# Fitting an antibody to a histidine phosphatase

This site on a histidine phosphatase family protein from Micromonosporaceae posed a problem of mixed chemistry. Charged and polar groups lay beside exposed aromatic rings, and a binder covering both had to replace any hydrogen bonds they made with water. All complexes described here were computer models, and every binding outcome is a prediction drawn from them.

Target sequence: MARTLLYLVRHGEQDPALGHSTDGGLSERGRRQADRLGRRLADDVLDHAPQPDEDAVGLRAAVDHFGADSAEDRYELVVTHNFVIGWFVRHVLDAPTWRWMSLNQENCGLTIVRWDTNRPPALVCFNDIGHL

Starting antibody Fv: VH: DVQLQESGPSLVKPSQTLSLTCSVTGDSISSGSWSWIRKFPGNRLEYMGFVGDDGYIQYNPSLKSRISITRDTSKNQYYLDLNSVTTEDTATYYCANFNLEYWGQGTLVTVSA VL: DIVLTQSPATLSVTPGNSVSLSCRASQSEDPPVHWYQQKSHESPRLLIKYTSQRESGIPSRFSGSGSGTDFTLSINSVETEDFGMYFCQQMGFTGTTFGGGTKLEIK

Here is the predicted structure of the unmutated complex.
């Protein structure tokens, strides 16, 4: 039976000087965070998944996509925001729906969720910052 | 001691863009999430959306085609742009933190020819 | 999306009497309800958070309760300073909504 591993990463620290953008470019510290994460993941063969629509409808569709049975093992990487990762972890743990805001992680923190065929999803790690 | 203050025009013509600024003191906007709310004549409140501490955005679906919430962490300000306004957008606009514990004083924006 | 229905729309009360304000959610996802007071020319003021937790500085005559789809704000022995608008609110990933409000006015 195949399994899917979803690597969820919060993007690096943003540069506060970049104006009215909601997703301004990375700060110098943010670039170093991204580099350290890249070195940590260098030996993994990861497929970069498109970032899902970040409203509730889009995130439910993303869960259905990543949780679907597959003929092969899948290893997917998504770079996204704190609250999106919190929502996924809340879903994996089947916590009350409003608890998504109780789950917080650092810039370039690593969270891994696993789906095995015919088993509930598992949280492998949350906000692992050992590479930083 | 978090304080929020709305600023911007009090009168906007139909079809224009309504643009407001929220200035925050007593906390850094980069460490929190920040909301816009409006109150229509007749005392109905509508949550418009928020921007998260890392730039995550959620908008009220009824506004999604016209609304933009942005921030400038270097100025400790965040912004509301509402495009293509009509007289039905006449309201008092509030900025507030994510948990709606701290509110600005509100600013009345009238949309009229 | 969640719709919050508040009833009654207006509640007339003589000071000293007790009242209950109702908030009904359209879905039973069991998110907590928060309650706000808004007096004329003021910003909303948080009274009760997480269904039943009184905010710091709020008088003990205010209390909240409820679960599922039915939530209540109770005001024991209404004082003249309590007149104004009351709103319930839920905060969830699917959206944040307010109820239509209850106006509390002097009888």
């Amino acid at each position: 039976m195949a399994r899917t591993l979803l690597y969820l990463v919060r993007h690096g620290e943003q540069d506060p000087a970049l104006g009215h953008s909601t997703d301004g470019g990375l700060s110098e510290r943010g670039r170093r965070q991204a580099d350290r994460l890249g070195r940590r993941l260098a030996d993994d063969v990861l497929d970069h998944a498109p970032q899902p629509d970040e409203d509730a409808v889009g995130l439910r569709a993303a869960v259905d996509h990543f949780g679907a049975d597959s003929a092969e093992d899948r290893y997917e990487l998504v770079v996204t925001h704190n609250f999106v990762i919190g929502w996924f972890v809340r879903h994996v743990l089947d916590a009350p729906t409003w608890r998504w805001m109780s789950l917080n992680q650092e810039n370039c923190g690593l969270t891994i969720v696993r789906w095995d065929t015919n088993r509930p999803p598992a949280l492998v790690c949350f906000n692992d910052i050992g590479h930083l | 001691d978090v304080q929020l203050q709305e600023s911007g025009p009090s009168l906007v013509k139909p079809s224009q863009t309504l643009s407001l600024t929220c200035s925050v003191t007593g906390d850094s906007i980069s460490s929190g999430s920040w909301s816009w709310i409006r109150k229509f004549p007749g005392n109905r409140l509508e949550y418009m959306g928020f921007v998260g501490d890392d730039g995550y955005i959620q908008y009220n679906p009824s506004l999604k085609s016209r609304i933009s919430i942005t921030r400038d962490t270097s100025k400790n300000q965040y912004y509301l742009d509402l495009n293509s306004v009509t007289t039905e957008d006449t309201a008092t606009y509030y900025c507030a933190n994510f948990n709606l514990e701290y509110w600005g004083q509100g600013t009345l924006v009238t949309v009229s020819a | 999306d969640i719709v919050l229905t508040q009833s009654p729309a207006t509640l007339s009360v003589t000071p000293g009497n007790s009242v209950s304000l109702s908030c009904r959610a359209s879905q039973s996802e069991d998110p907590p309800v928060h309650w706000y007071q808004q007096k004329s020319h003021e910003s909303p003021r948080l009274l009760i958070k997480y269904t039943s937790q009184r905010e710091s500085g709020i008088p003990s005559r205010f209390s909240g309760s409820g679960s599922g789809t039915d939530f209540t704000l109770s005001i024991n022995s209404v004082e003249t300073e309590d007149f104004g608008m009351y709103f319930c609110q839920q905060m969830g990933f699917t959206g944040t909504t307010f109820g239509g409000g209850t106006k509390l006015e002097i009888k």

Residues are numbered sequentially along each chain, with antibody residues marked heavy or light. Initially, heavy CDR-H2 faced target Arg10, His81 and Phe83, while the light chain met helical residues including target Trp98 and Trp100.

## 1. Light Pro31Ile and Thr94Leu

Light Pro31 in CDR-L1 rested on target Trp98, and light Thr94 in CDR-L3 on target Ala56. The variant ranked better than the start and became the running best. Light Ile31 kept the tryptophan contact, while light Leu94 only grazed target Ala56 and Arg60. Heavy Asp54 gained a backbone hydrogen bond to target His81, and heavy Tyr56 reached target Trp100, so the benefit may have been indirect.

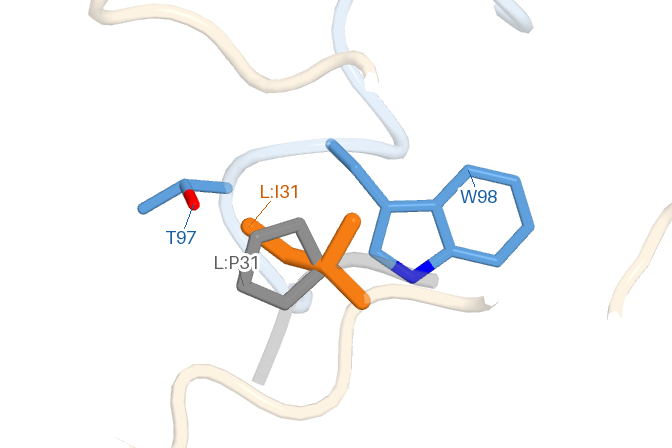
Light Pro31Ile beside target Thr97 and Trp98, with the old side chain gray, the new one orange and target residues blue. Each close-up shows one of several predicted models, with close polar atoms joined by dashes; only those that persist from model to model count as bonds in the text.

## 2. Heavy Gly55Trp and Gln58Arg

In CDR-H2, heavy Gly55 brushed target His81 and heavy Gln58 brushed target Trp100. The pair ranked far worse. The tryptophan met target Gln14 and His20, and the arginine reached target Phe83 and the Glu54 backbone. However, the antibody shifted, separating heavy Phe50 from target Phe83 and breaking heavy Asp54's backbone bonds to target His11 and His81. Those losses probably outweighed the gains.

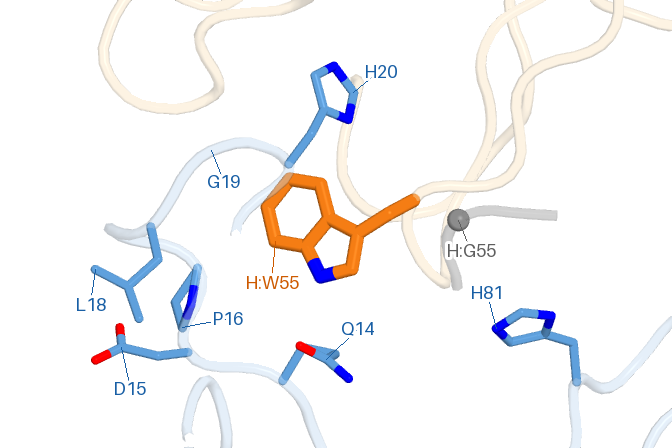
Heavy Gly55Trp near target Gln14, His20 and His81.

## 3. Light Glu29His and Phe93Tyr

Light Glu29 hydrogen-bonded to target Thr97, and light Phe93 nestled among target Ala56, Leu59, Trp87 and Trp100. This variant underperformed in silico. The histidine found no lasting partner, and the tyrosine left the hydrophobic cluster for target Thr97. Either loss could have mattered.

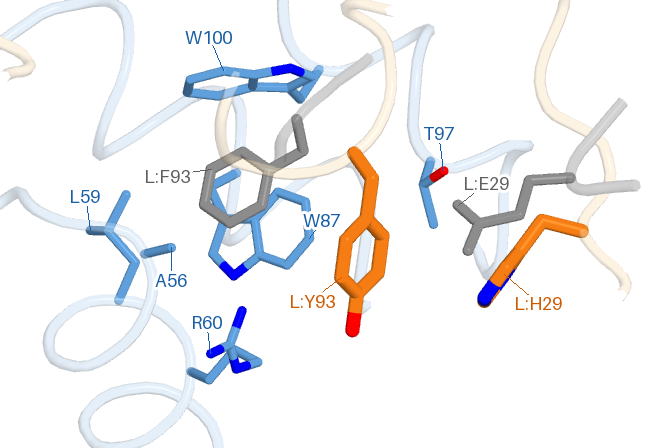
Light Phe93Tyr and Glu29His with target Leu59, Trp87, Thr97 and Trp100.

## 4. Heavy Asp54Tyr and Tyr56His

Heavy Asp54 formed a salt bridge with target Arg10 and backbone-mediated hydrogen bonds with His11, His81 and Asn82. Heavy Tyr56 bonded to the target Glu54 backbone and lay against His81, Phe83, Val84 and Trp100. Replacing both was predicted to be very harmful. No reliable binding orientation emerged, plausibly because a charge pair and extensive packing were disturbed together.

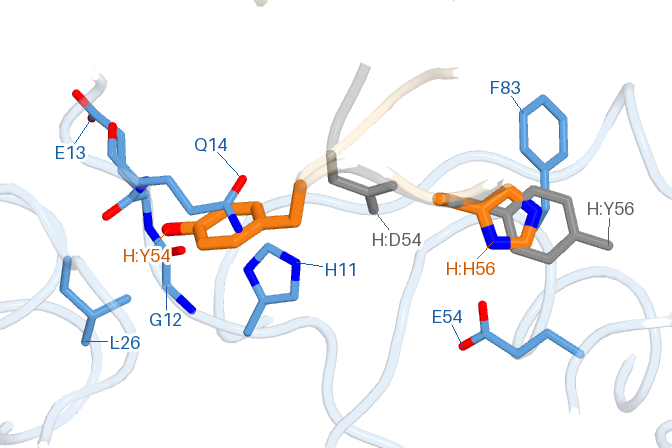
Heavy Asp54Tyr and Tyr56His, overlaid on the earlier pose, near target His11, Glu54 and Phe83.

## 5. Light Glu29Tyr and Ile31Trp

These CDR-L1 residues touched target Thr97 and Trp98, respectively. The variant ranked below the running best. Light Trp31 contacted both and hydrogen-bonded to the threonine, but light Tyr29 made no stable contact. The larger ring apparently did not compensate for losing the glutamate, or was itself a poor fit.

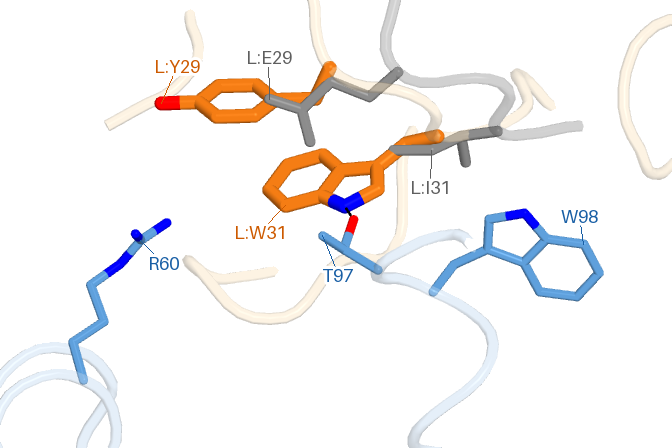
Light Ile31Trp and Glu29Tyr near target Thr97 and Trp98.

## 6. Heavy Ser33Asn, Phe50Leu, Tyr56Thr and Phe98Asp

All these positions bordered target Phe83: heavy Ser33 loosely, the aromatic residues closely. Heavy Phe98 in CDR-H3 also covered target Met101. The variant underperformed badly in silico, and its placement was uncertain. Stripping the rings from around an exposed phenylalanine probably removed much of the hydrophobic fit.

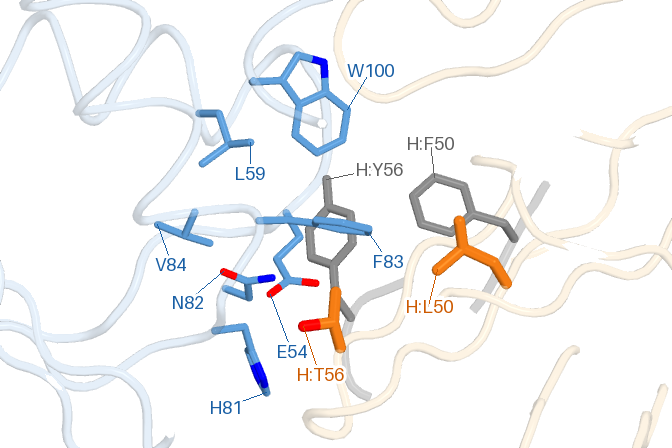
Heavy Tyr56Thr and Phe50Leu around target His81, Phe83 and Val84.

## 7. Heavy Ser33Ala and light Phe93Tyr

Heavy Ser33 in CDR-H1 skimmed target Phe83, while light Phe93 occupied its hydrophobic cluster. The combination ranked worse. The alanine settled against Phe83. The tyrosine hydrogen-bonded to target Arg60 but lost Leu59 and Trp100, and light Glu29 released target Thr97. As in variant 3, the added hydroxyl seemed to draw the ring from its nonpolar surroundings.

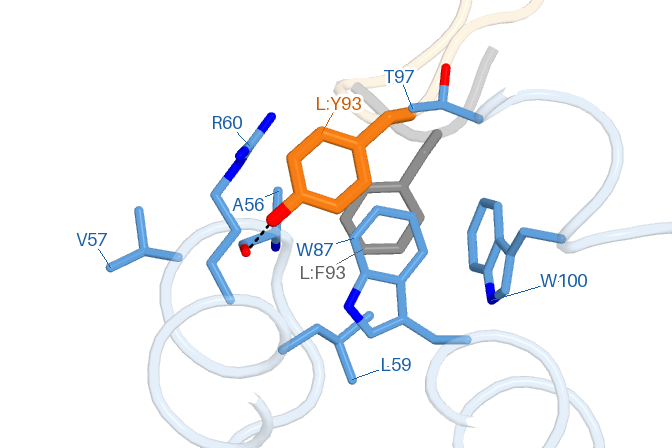
Light Phe93Tyr among target Leu59, Arg60, Trp87 and Trp100.

## 8. Heavy Gly52Ser and Gly55Trp, light Leu94Asp and Gly95Leu

Heavy Gly52 and light Gly95 had no regular partners. Heavy Gly55 lightly touched target His81, as light Leu94 did target Ala56 and Arg60. The variant outperformed the running best in silico, and all four mutations were carried forward.

Heavy Ser52 met target Phe83, heavy Trp55 lay along target Gln14, His20 and Ser21, and light Asp94 formed a salt bridge with target Arg60. Light Leu95 stayed clear. Added packing and charge pairing probably helped, this time without the displacement seen in variant 2.

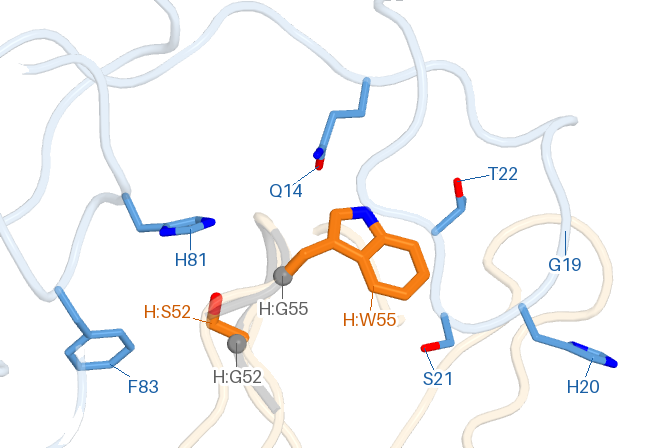
Heavy Gly55Trp and Gly52Ser with target Gln14, His20, Ser21 and Phe83.

## 9. Heavy Asp54Ile and light Asp94Gln

These aspartates paired with target Arg10 and Arg60, respectively. Neutralizing both was predicted to be severely harmful. The model could not place the antibody with confidence, consistent with neither replacement being able to balance an arginine's charge.

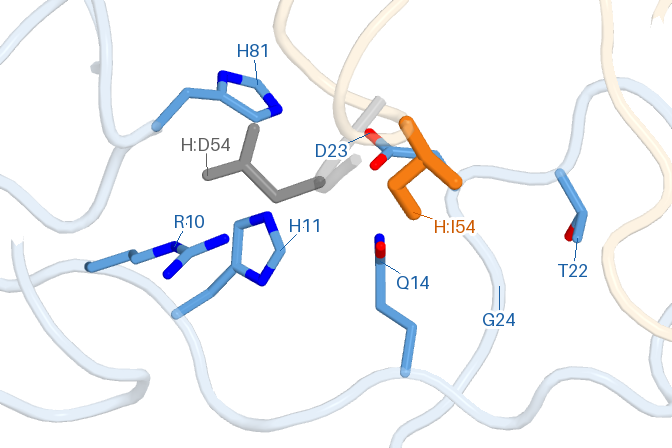
Heavy Asp54Ile, superimposed on the earlier pose, near target Arg10, His11 and His81.

## 10. Heavy Asp54Glu and Tyr56Arg, light Glu29Asp and Asp94Glu

Heavy Asp54 and light Asp94 held their arginines, heavy Tyr56 spanned the target Phe83 patch, and light Glu29 now only grazed target Thr97. The variant ranked much worse.

Heavy Glu54 kept target Arg10 but lost the His11 bond, and heavy Arg56 merely brushed target Glu54. Light Glu94 traded its salt bridge for the target Ala56 backbone, while light Asp29 remained peripheral. The antibody also moved, pulling heavy Phe50 and Ser52 off target Phe83. Keeping the acidic charges was apparently insufficient once the fit changed.

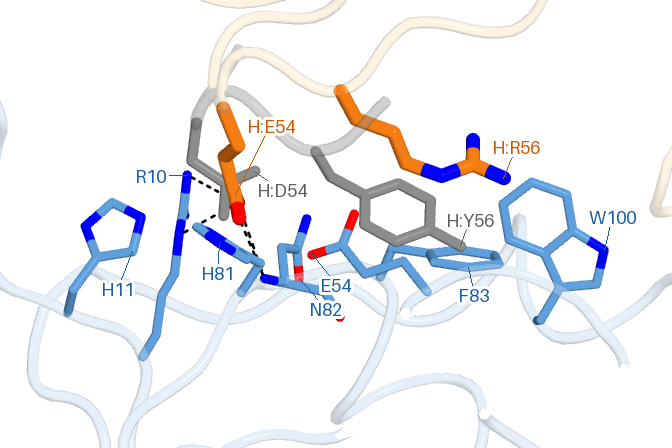
Heavy Asp54Glu and Tyr56Arg near target Arg10, Glu54, His81 and Phe83.

## 11. Heavy Gln58Arg and Asn99Leu

Heavy Gln58 loosely bordered target Glu54, Asp55, Ala56 and Trp100, while heavy Asn99 in CDR-H3 had no steady partner. The pair was predicted to be helpful and joined the running best. Heavy Arg58 lay against target Asp55 and Ala56, and light Asp94 also reached Ala56. A positive side chain may have suited this acidic loop, although no salt bridge appeared. Heavy Leu99 stayed off the target, leaving its contribution unexplained. Since heavy Trp55 and Arg58 now coexisted, their cost in variant 2 seemed to depend on the surrounding residues.

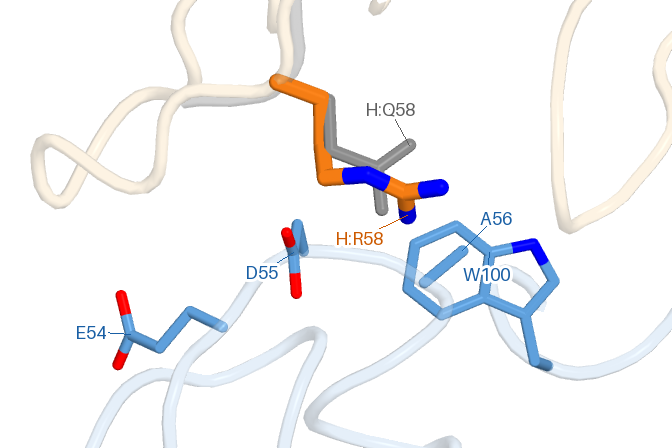
Heavy Gln58Arg beside target Glu54, Asp55 and Ala56.

## 12. Heavy Tyr56Met and light Asp94Ile

Heavy Tyr56 combined ring packing with a bond to the target Glu54 backbone, and light Asp94 paired with target Arg60. Their replacement ranked far worse. Methionine retained most of the packing but lost the hydrogen bond and target Trp100, while isoleucine gave up the salt bridge. Hydrophobic bulk seemed a poor substitute for these polar interactions.

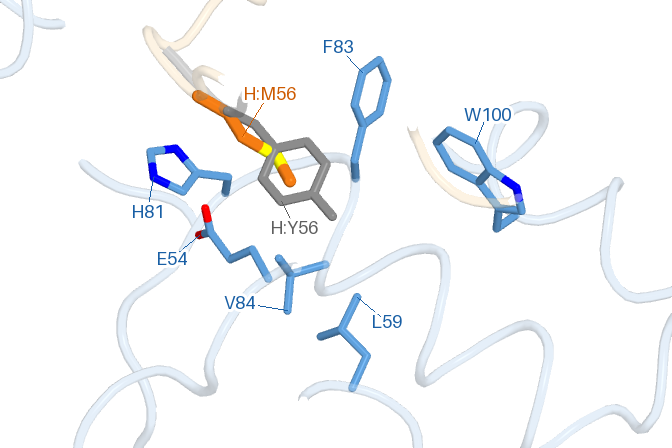
Heavy Tyr56Met among target Glu54, His81, Phe83 and Val84.

## 13. Light Gln53Thr and Asp94Glu

Light Gln53 in CDR-L2 lacked a steady contact, whereas light Asp94 touched target Ala56 and Arg60. The mutations were predicted to be harmless but no improvement, so the running best stood. Threonine stayed uninvolved, and glutamate preserved both contacts, including the salt bridge. In this setting either acid appeared to serve.

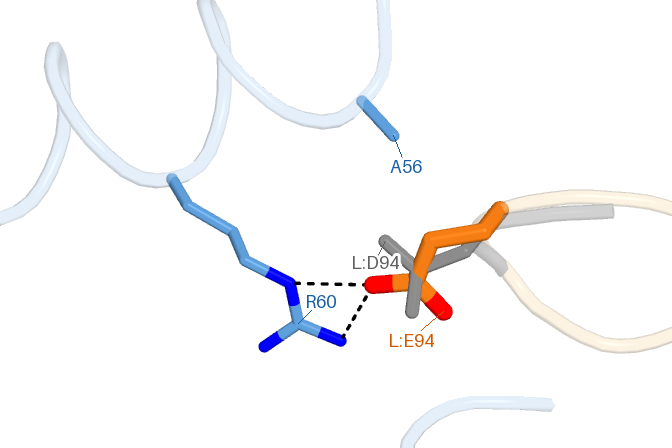
Light Asp94Glu with target Ala56 and Arg60.

## 14. Heavy Phe50Ser and Tyr56Phe

Both original rings pressed on target Phe83, and the tyrosine also bonded to the target Glu54 backbone. The variant underperformed in silico. Heavy Ser50 lost contact, and heavy Phe56 kept most of its packing but lost the hydrogen bond and target Trp100. The missing ring, the missing hydroxyl or both could have been responsible.

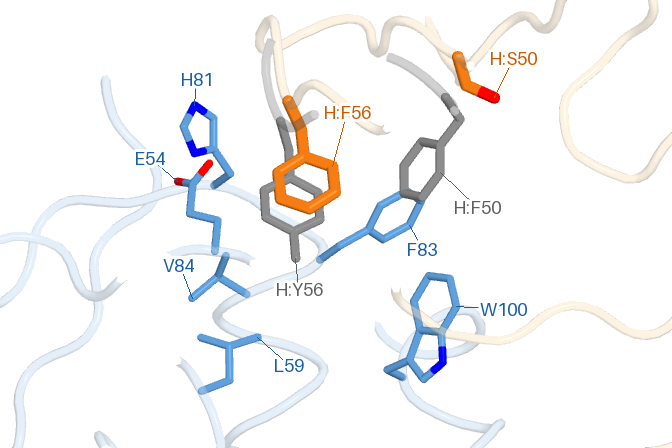
Heavy Tyr56Phe and Phe50Ser near target Glu54, Phe83 and Trp100.

## What the predictions favor

Variant 11 was the overall best and ranked far better than the start. It carried heavy Gly52Ser, Gly55Trp, Gln58Arg and Asn99Leu, plus light Pro31Ile, Thr94Asp and Gly95Leu.

Final sequences: VH: DVQLQESGPSLVKPSQTLSLTCSVTGDSISSGSWSWIRKFPGNRLEYMGFVSDDWYIRYNPSLKSRISITRDTSKNQYYLDLNSVTTEDTATYYCANFLLEYWGQGTLVTVSA VL: DIVLTQSPATLSVTPGNSVSLSCRASQSEDIPVHWYQQKSHESPRLLIKYTSQRESGIPSRFSGSGSGTDFTLSINSVETEDFGMYFCQQMGFDLTTFGGGTKLEIK

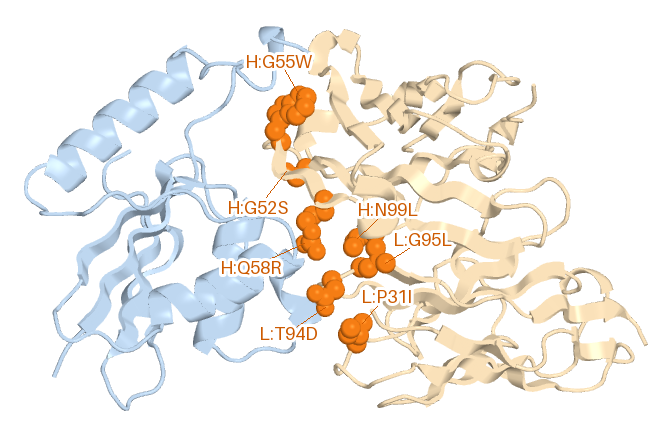
The final complex, with the target pale blue, the antibody pale orange and side chains differing from the start as orange spheres.

Because mutations always came in groups, individual preferences remain inferences. The predictions favored acids facing the target's arginines: aspartate at heavy 54, alongside heavy Asp53, for Arg10, and aspartate or glutamate at light 94 for Arg60. Around target Phe83 they favored rings at heavy 50, 56 and 98, with tyrosine at 56 to bond to the target backbone. Phenylalanine suited light 93, and isoleucine at light 31 fitted target Trp98. Heavy Trp55 and Arg58 extended the interface when the pose held.

The changes to avoid, by these predictions, were neutralizing the arginine partners, removing the rings around target Phe83, adding a hydroxyl at light 93, and introducing bulk that displaced heavy Asp54.